Designing a minibinder for a ThiS family protein

The target is a ThiS family protein from Candidatus Methanoperedenaceae.

Target sequence: MKVKINYDYSQQALLGKEDEVEVAENTTLGELLAQIDARIIEIGEKKNIDVSGLYMLRNEELGCIVAINKKPPENLLKYKLQNGDEIDIVFGFCGG

Starting binder: DLKQIIEFLKNFKKEVESYENEELQEAARELEEAIENFQSKEDREEVIKKLLKFKKVREELNQ

Folding the sequences together gives this model.
């Protein structure tokens, strides 16, 4: 199934403004974000740049604010993604 | 969840003032009002709505 993700402005130089991501059925929000964070790490290693400020997961919880279909996700990281979901990422830091 | 949004506002108040942009200031005021009016789960949707509006305006200014 496919979901659409709209990245935070801070991520867009690396990832673009948006992406369609193909995921397996029963994939959770947390699993999706971990998959994308792994891609961020890969890109950073390939380009030899520090990307640690762009991760969406931090420690034991979300490191950013997430909306699904313009609404707060039920069950946060355990929310089961649906085909056609639109995800918005918002980072809460200010130039850091 | 709401704690993250409150922290988001604190971090951006100085930025909002520095831009002196009416649209950004209005979006920030609307978000702050939604947070102040928060009492129940249904109010979370309004807070998220205002947050996404603020995100969009801020992105337009930083292009």
């Amino acid at each position: 199934m496919k979901v659409k993700i709209n990245y935070d402005y801070s991520q867009q130089a690396l990832l673009g403004k948006e992406d369609e991501v193909e995921v397996a059925e029963n994939t959770t929000l947390g699993e999706l974000l971990a998959q994308i964070d792994a891609r961020i790490i890969e890109i950073g290693e390939k380009k030899n740049i520090d990307v640690s400020g762009l991760y969406m997961l931090r420690n034991e919880e979300l490191g950013c604010i997430v909306a699904i279909n313009k609404k707060p996700p039920e069950n946060l990281l355990k929310y089961k993604l649906q085909n056609g979901d639109e995800i918005d990422i918002v980072f809460g830091f200010c130039g850091g | 969840d709401l704690k993250q949004i409150i922290e988001f506002l604190k971090n951006f108040k100085k930025e909002v003032e520095s831009y002196e942009n009416e649209e950004l200031q209005e979006a920030a005021r609307e978000l702050e009002e939604a947070i102040e009016n928060f009492q129940s789960k249904e109010d979370r949707e309004e807070v998220i709505k205002k947050l996404l509006k603020f995100k969009k305006v801020r992105e337009e200014l930083n292009q």

All structures and outcomes here are computed predictions, not laboratory measurements.

1. Binder Phe8 lies against target Ile65 and Val90 to Gly92, Phe12 meets target Phe93 and Cys94, and Glu36 has no steady contact. Would p.Phe8Trp, p.Phe12Ala and p.Glu36Asp make the complex more or less stable? Prediction: Less stable. No reliable pose emerges, and the mutations' effects cannot be separated.

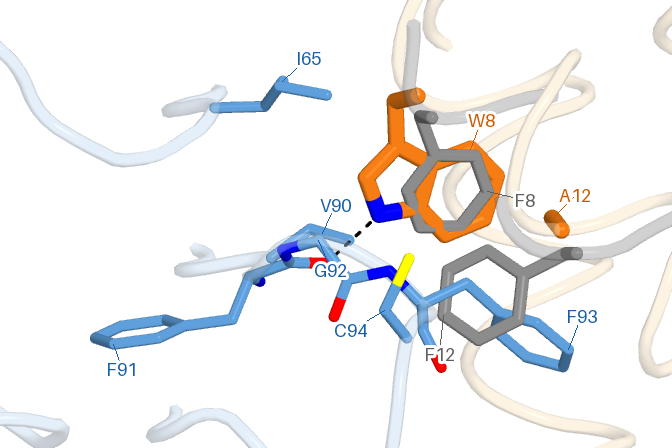
p.Phe8Trp and p.Phe12Ala near target Ile65 and Val90 to Cys94, with old side chains gray, new ones orange and target residues blue. The close-ups each come from a single predicted structure, whose polar contacts are dashed; a bond that most other predictions lack is treated as absent in the text.

2. Binder Gln4 hydrogen-bonds to target Leu62's backbone and, like Ile5, touches target Ile65; Ile48 meets target Lys71 and Pro72. Do p.Gln4Leu, p.Ile5Leu and p.Ile48Tyr damage binding? Prediction: They don't; binding improves, making this the best design so far. Leu4 meets target Phe93, Leu5 keeps Ile65, and Tyr48 extends to Ile65 and Ala67, plausibly covering more nonpolar surface. Binder Glu15 and Arg58 gain hydrogen bonds, while Asn11 loses one.

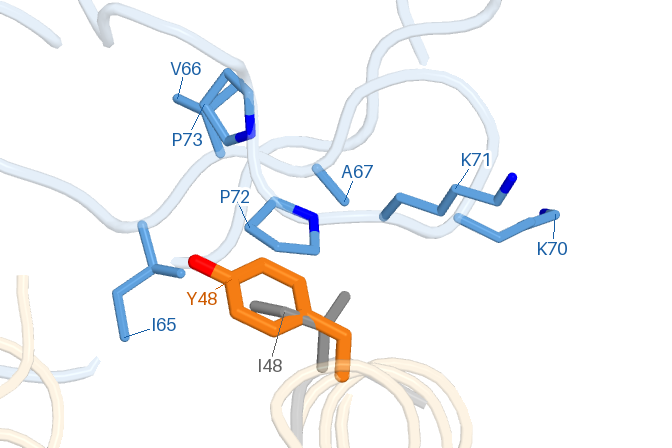
p.Ile48Tyr near target Ile65, Ala67, Lys71 and Pro72.

3. Binder Leu4 touches target Phe93, Glu59 and Asn62 touch target Tyr9, and Glu59 hydrogen-bonds to target Gln12. Are p.Leu4Arg, p.Glu59Asn and p.Asn62Gln deleterious to binding? Prediction: Yes, deleterious. The binder's placement becomes uncertain. Arginine may suit the nonpolar contact poorly, and the shorter Asn59 may not reach Gln12.

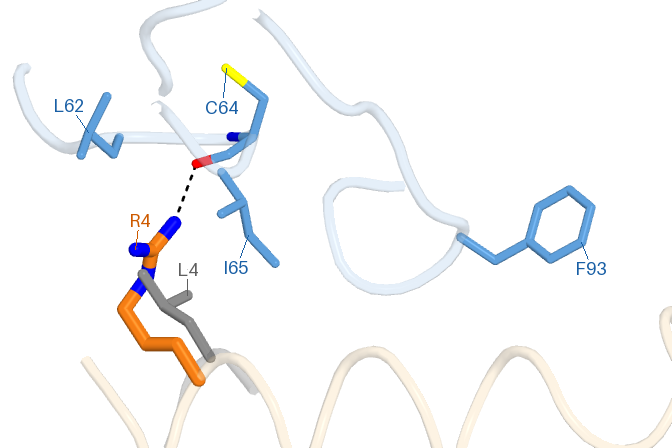
p.Leu4Arg near target Leu62, Ile65 and Phe93.

4. Binder Leu5 rests on target Ile65, and Tyr19 grazes target Tyr9. With p.Leu5Ile and p.Tyr19Ala, is the complex more or less stable? Prediction: Less stable, with no dependable pose. These modest contacts do not explain the loss.

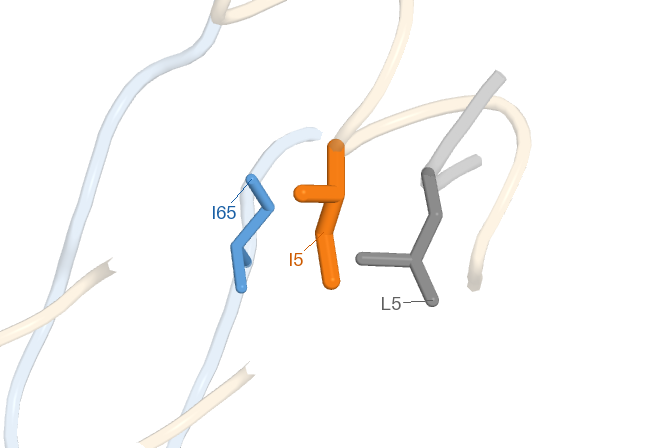
p.Leu5Ile beside target Ile65.

5. Binder Leu5 contacts target Ile65, and Glu15 hydrogen-bonds to target Tyr9. Binder Arg58 touches Tyr9, pairs with target Asp8 and hydrogen-bonds to target Phe91's backbone. Do p.Leu5Asn, p.Glu15Asp and p.Arg58Leu damage binding? Prediction: They do; binding suffers greatly. The pose is unresolved. Leucine cannot supply arginine's salt bridge or hydrogen bond, one likely cost.

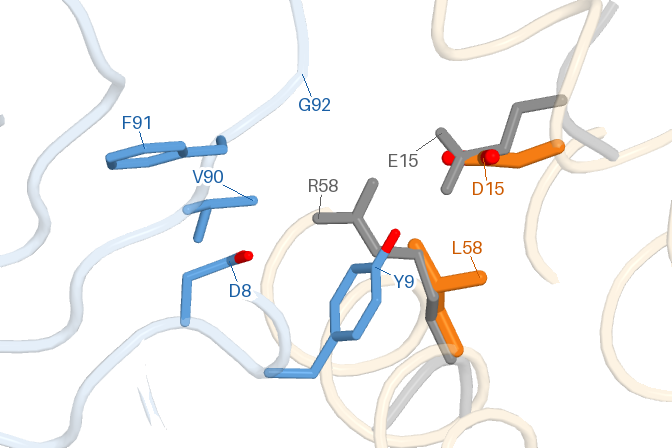
p.Arg58Leu and p.Glu15Asp, overlaid on the earlier pose, near target Asp8, Tyr9 and Phe91.

6. Binder Leu4 meets target Phe93. Binder Lys55 pairs with target Asp88, lies along Val90 and hydrogen-bonds to the backbones of Asn6 and Ile89. Are p.Leu4Tyr and p.Lys55Phe deleterious? Prediction: Yes, strongly. No convincing complex forms, perhaps because phenylalanine offers neither the charge nor the hydrogen bonds of lysine.

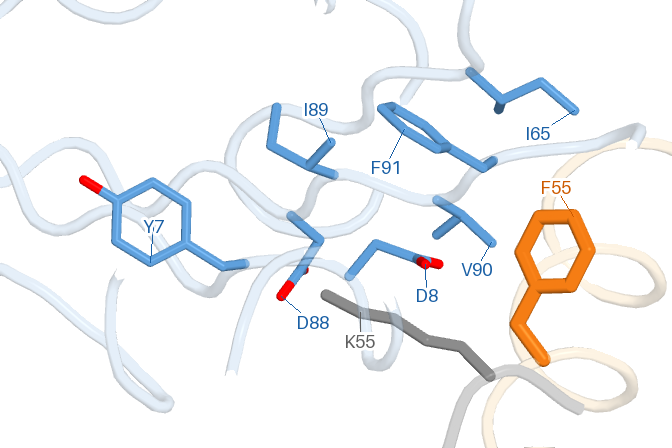
p.Lys55Phe near target Asp88, Ile89 and Val90.

7. Binder Leu5 touches target Ile65, while Glu7 and Tyr19 only brush target Phe93 and Tyr9, respectively. Would p.Leu5Phe, p.Glu7Ala and p.Tyr19Arg leave the complex more or less stable? Prediction: Less stable. The docking is uncertain; a ring at position 5 might fit poorly, but nothing isolates it.

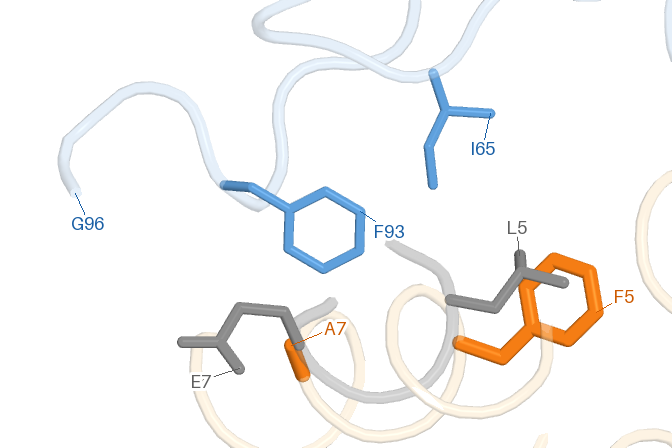
p.Leu5Phe and p.Glu7Ala near target Ile65, Phe93 and Gly96.

8. Binder Asn11 sits against target Phe93, and Glu15 hydrogen-bonds to target Tyr9. Do p.Asn11Met and p.Glu15Leu damage binding? Prediction: They do, severely. The binder finds no clear position. Both polar side chains become hydrophobic, which may suit this part of the interface poorly.

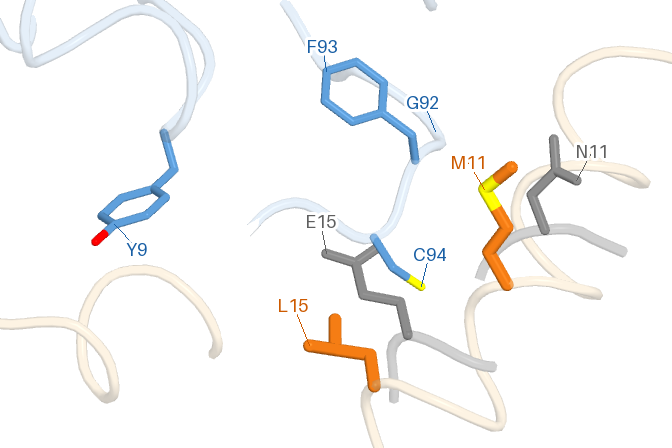
p.Asn11Met and p.Glu15Leu near target Tyr9 and Gly92 to Cys94.

9. Binder Phe8 covers target Ile65, Val90 and Gly92, Lys55 bonds to target Asp88 and nearby backbone, and Asn62 touches target Tyr9. Are p.Phe8Gly, p.Lys55Arg and p.Asn62Gln deleterious? Prediction: Yes, highly, with no trustworthy pose. Glycine removes the ring and tends to weaken helices, and arginine may not fit lysine's site despite sharing its charge.

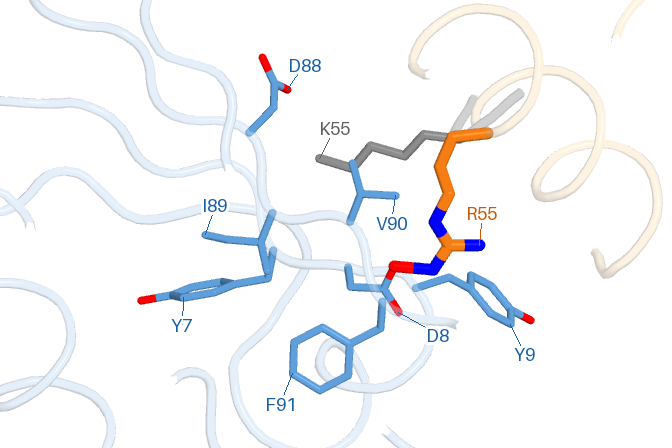
p.Lys55Arg near target Asp8, Asp88, Ile89 and Val90.

10. Binder Leu52 contacts target Ala67, Lys70 and Asp88, while Arg58 engages target Asp8, Tyr9 and Phe91. Would p.Leu52Met and p.Arg58Lys make the complex more or less stable? Prediction: Less stable. Met52 keeps leucine's partners, but Lys58 holds no steady contact, and binder Glu15 and Glu59 let go of Tyr9. This suggests position 58 needs arginine's reach and hydrogen-bonding group as well as its charge.

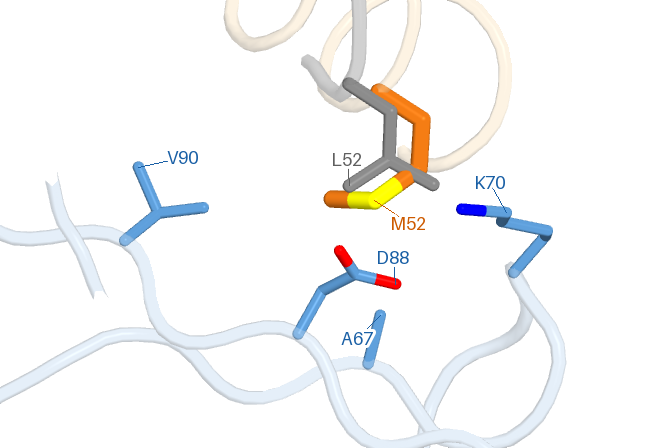
p.Leu52Met near target Ala67, Lys70, Asp88 and Val90.

11. Binder Phe12 now only skims target Gly92, and Leu51 lies on target Ile65 and Val90. Do p.Phe12Ala and p.Leu51Ile damage binding? Prediction: They don't; binding improves, and this becomes the best design so far. Both positions keep their partners. Binder Asn11, Glu45 and Asn62 gain contacts with target Gly92, Pro72 and Tyr9, respectively, while Glu15, Tyr48 and Arg58 lose some. A subtle reseating of the helices may be responsible.

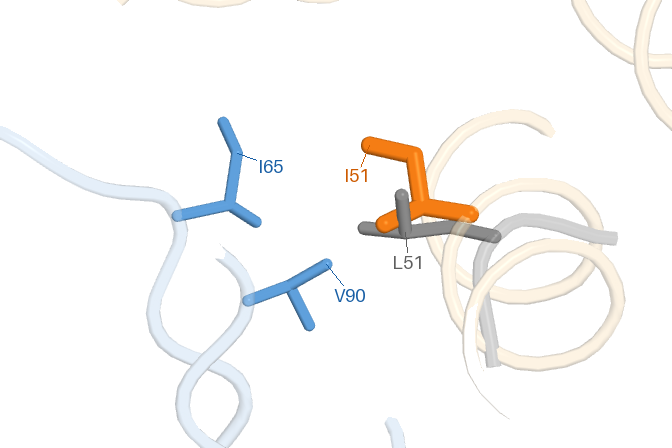
p.Leu51Ile beside target Ile65 and Val90.

12. Binder Phe8 covers target Ile65 and Val90 to Gly92, Asn11 touches Gly92, and Asn62 hydrogen-bonds through its backbone to target Tyr9. Are p.Phe8Trp, p.Asn11Asp and p.Asn62His deleterious? Prediction: Yes, deleterious. Trp8 adds a hydrogen bond to target Phe91's backbone and Asp11 reaches Phe93, but His62 touches Tyr9 without the hydrogen bond. That loss, or the new charge at 11, may outweigh the gains.

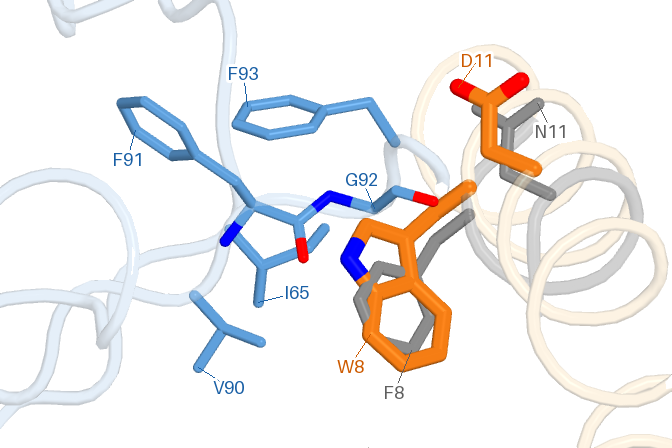
p.Phe8Trp and p.Asn11Asp near target Ile65 and Val90 to Phe93.

13. Binder Tyr19 has no steady contact, and Leu52 sits among target Ala67, Lys70 and Asp88. With p.Tyr19Phe and p.Leu52His, is the complex more or less stable? Prediction: Much less stable, with no settled pose. Histidine's rigid, polar ring probably fits leucine's space poorly.

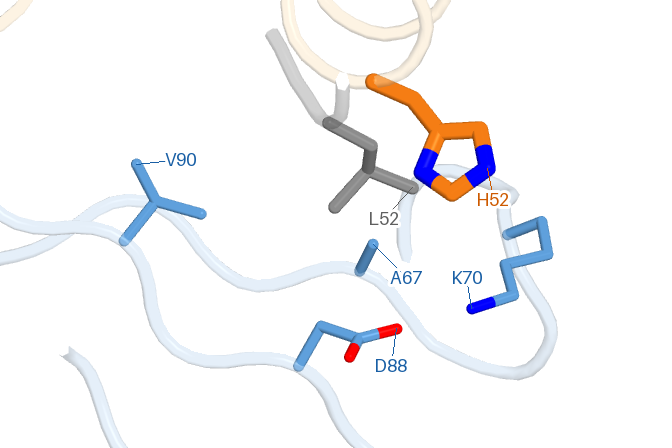
p.Leu52His near target Ala67, Lys70, Asp88 and Val90.

14. Binder Leu4 touches target Leu62, Glu15 grazes target Cys94, and Arg58 engages target Asp8, Phe91 and Cys94. Do p.Leu4Asp, p.Glu15Met and p.Arg58Leu damage binding? Prediction: They do; binding suffers badly. The arrangement is unclear. Likely costs are a charge against Leu62 and, again, the missing salt bridge.

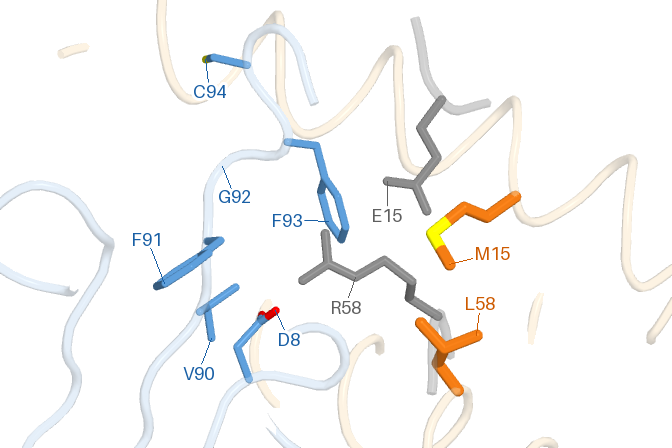
p.Arg58Leu and p.Glu15Met near target Asp8, Phe91 and Cys94.

15. Binder Leu4 meets target Leu62, Leu5 brushes target Ile65, and Tyr48 spans target Ile65, Ala67 and Pro72. Are p.Leu4Phe, p.Leu5Thr and p.Tyr48Phe deleterious? Prediction: Yes, severely. No credible pose results. Threonine may weaken the first helix; the earlier contacts reveal no role for the lost tyrosine hydroxyl.

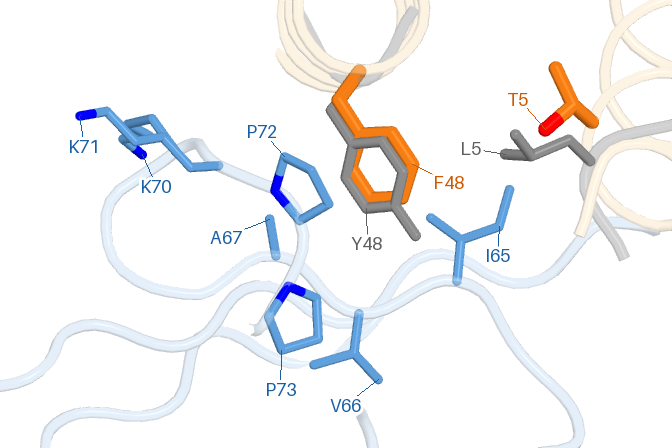
p.Tyr48Phe and p.Leu5Thr near target Ile65, Ala67 and Pro72.

16. Binder Phe8 lies on target Ile65 and Val90 to Gly92, while Leu31 and Asn37, in the second helix, make no steady target contact. Would p.Phe8Trp, p.Leu31Val and p.Asn37Arg make the complex more or less stable? Prediction: Far more stable, giving a new best design so far. Trp8 keeps the packing and hydrogen-bonds to the backbones of target Val90 and Phe91. Binder Asp1 reaches target Leu76, Leu5 settles on Ile65, and Ala12 forms a backbone hydrogen bond with Gly92. Tryptophan's ring NH plausibly helps, but designs 1 and 12 also carried Trp8 and fared worse, so context matters. Val31 and Arg37 remain off the interface and could act indirectly.

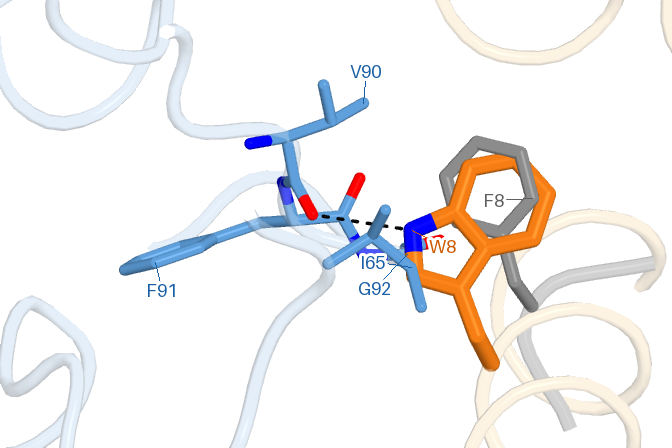
p.Phe8Trp near target Ile65 and Val90 to Gly92.

Design 16 is the best overall, with a confidently modelled interface and far better predicted binding than the start. It carries the mutations of designs 2, 11 and 16.

Final binder: DLKLLIEWLKNAKKEVESYENEELQEAAREVEEAIERFQSKEDREEVYKKILKFKKVREELNQ

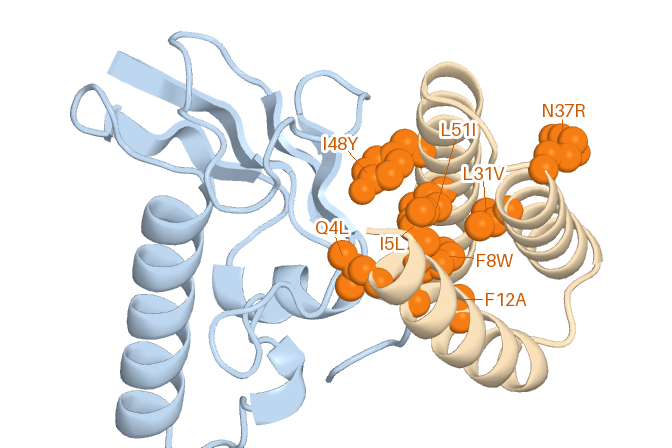
The final complex, with the target pale blue, the binder pale orange and side chains that differ from the start as orange spheres.

What does this target want from a binder? The predictions favor hydrophobic cover for target Ile65, Ala67 and Val90, supplied by the binder's first and third helices: leucine at 4, 5 and 52, isoleucine at 51, tyrosine at 48 and, in the final context, tryptophan at 8. They also favor binder Lys55 and Arg58, which pair with target Asp88 and Asp8, respectively, and hydrogen-bond to the target's backbone. Along target Gly92 to Cys94, they favor a small binder Ala12 between polar Asn11 and Glu15, with Glu59 and Asn62 kept facing target Gln12 and Tyr9.

The predictions argue against charge at binder position 4, glycine at 8, histidine at 52, hydrophobic replacements at 11 and 15, and even like-charged swaps at 55 and 58. Because every design combined mutations, each single-position preference remains an inference.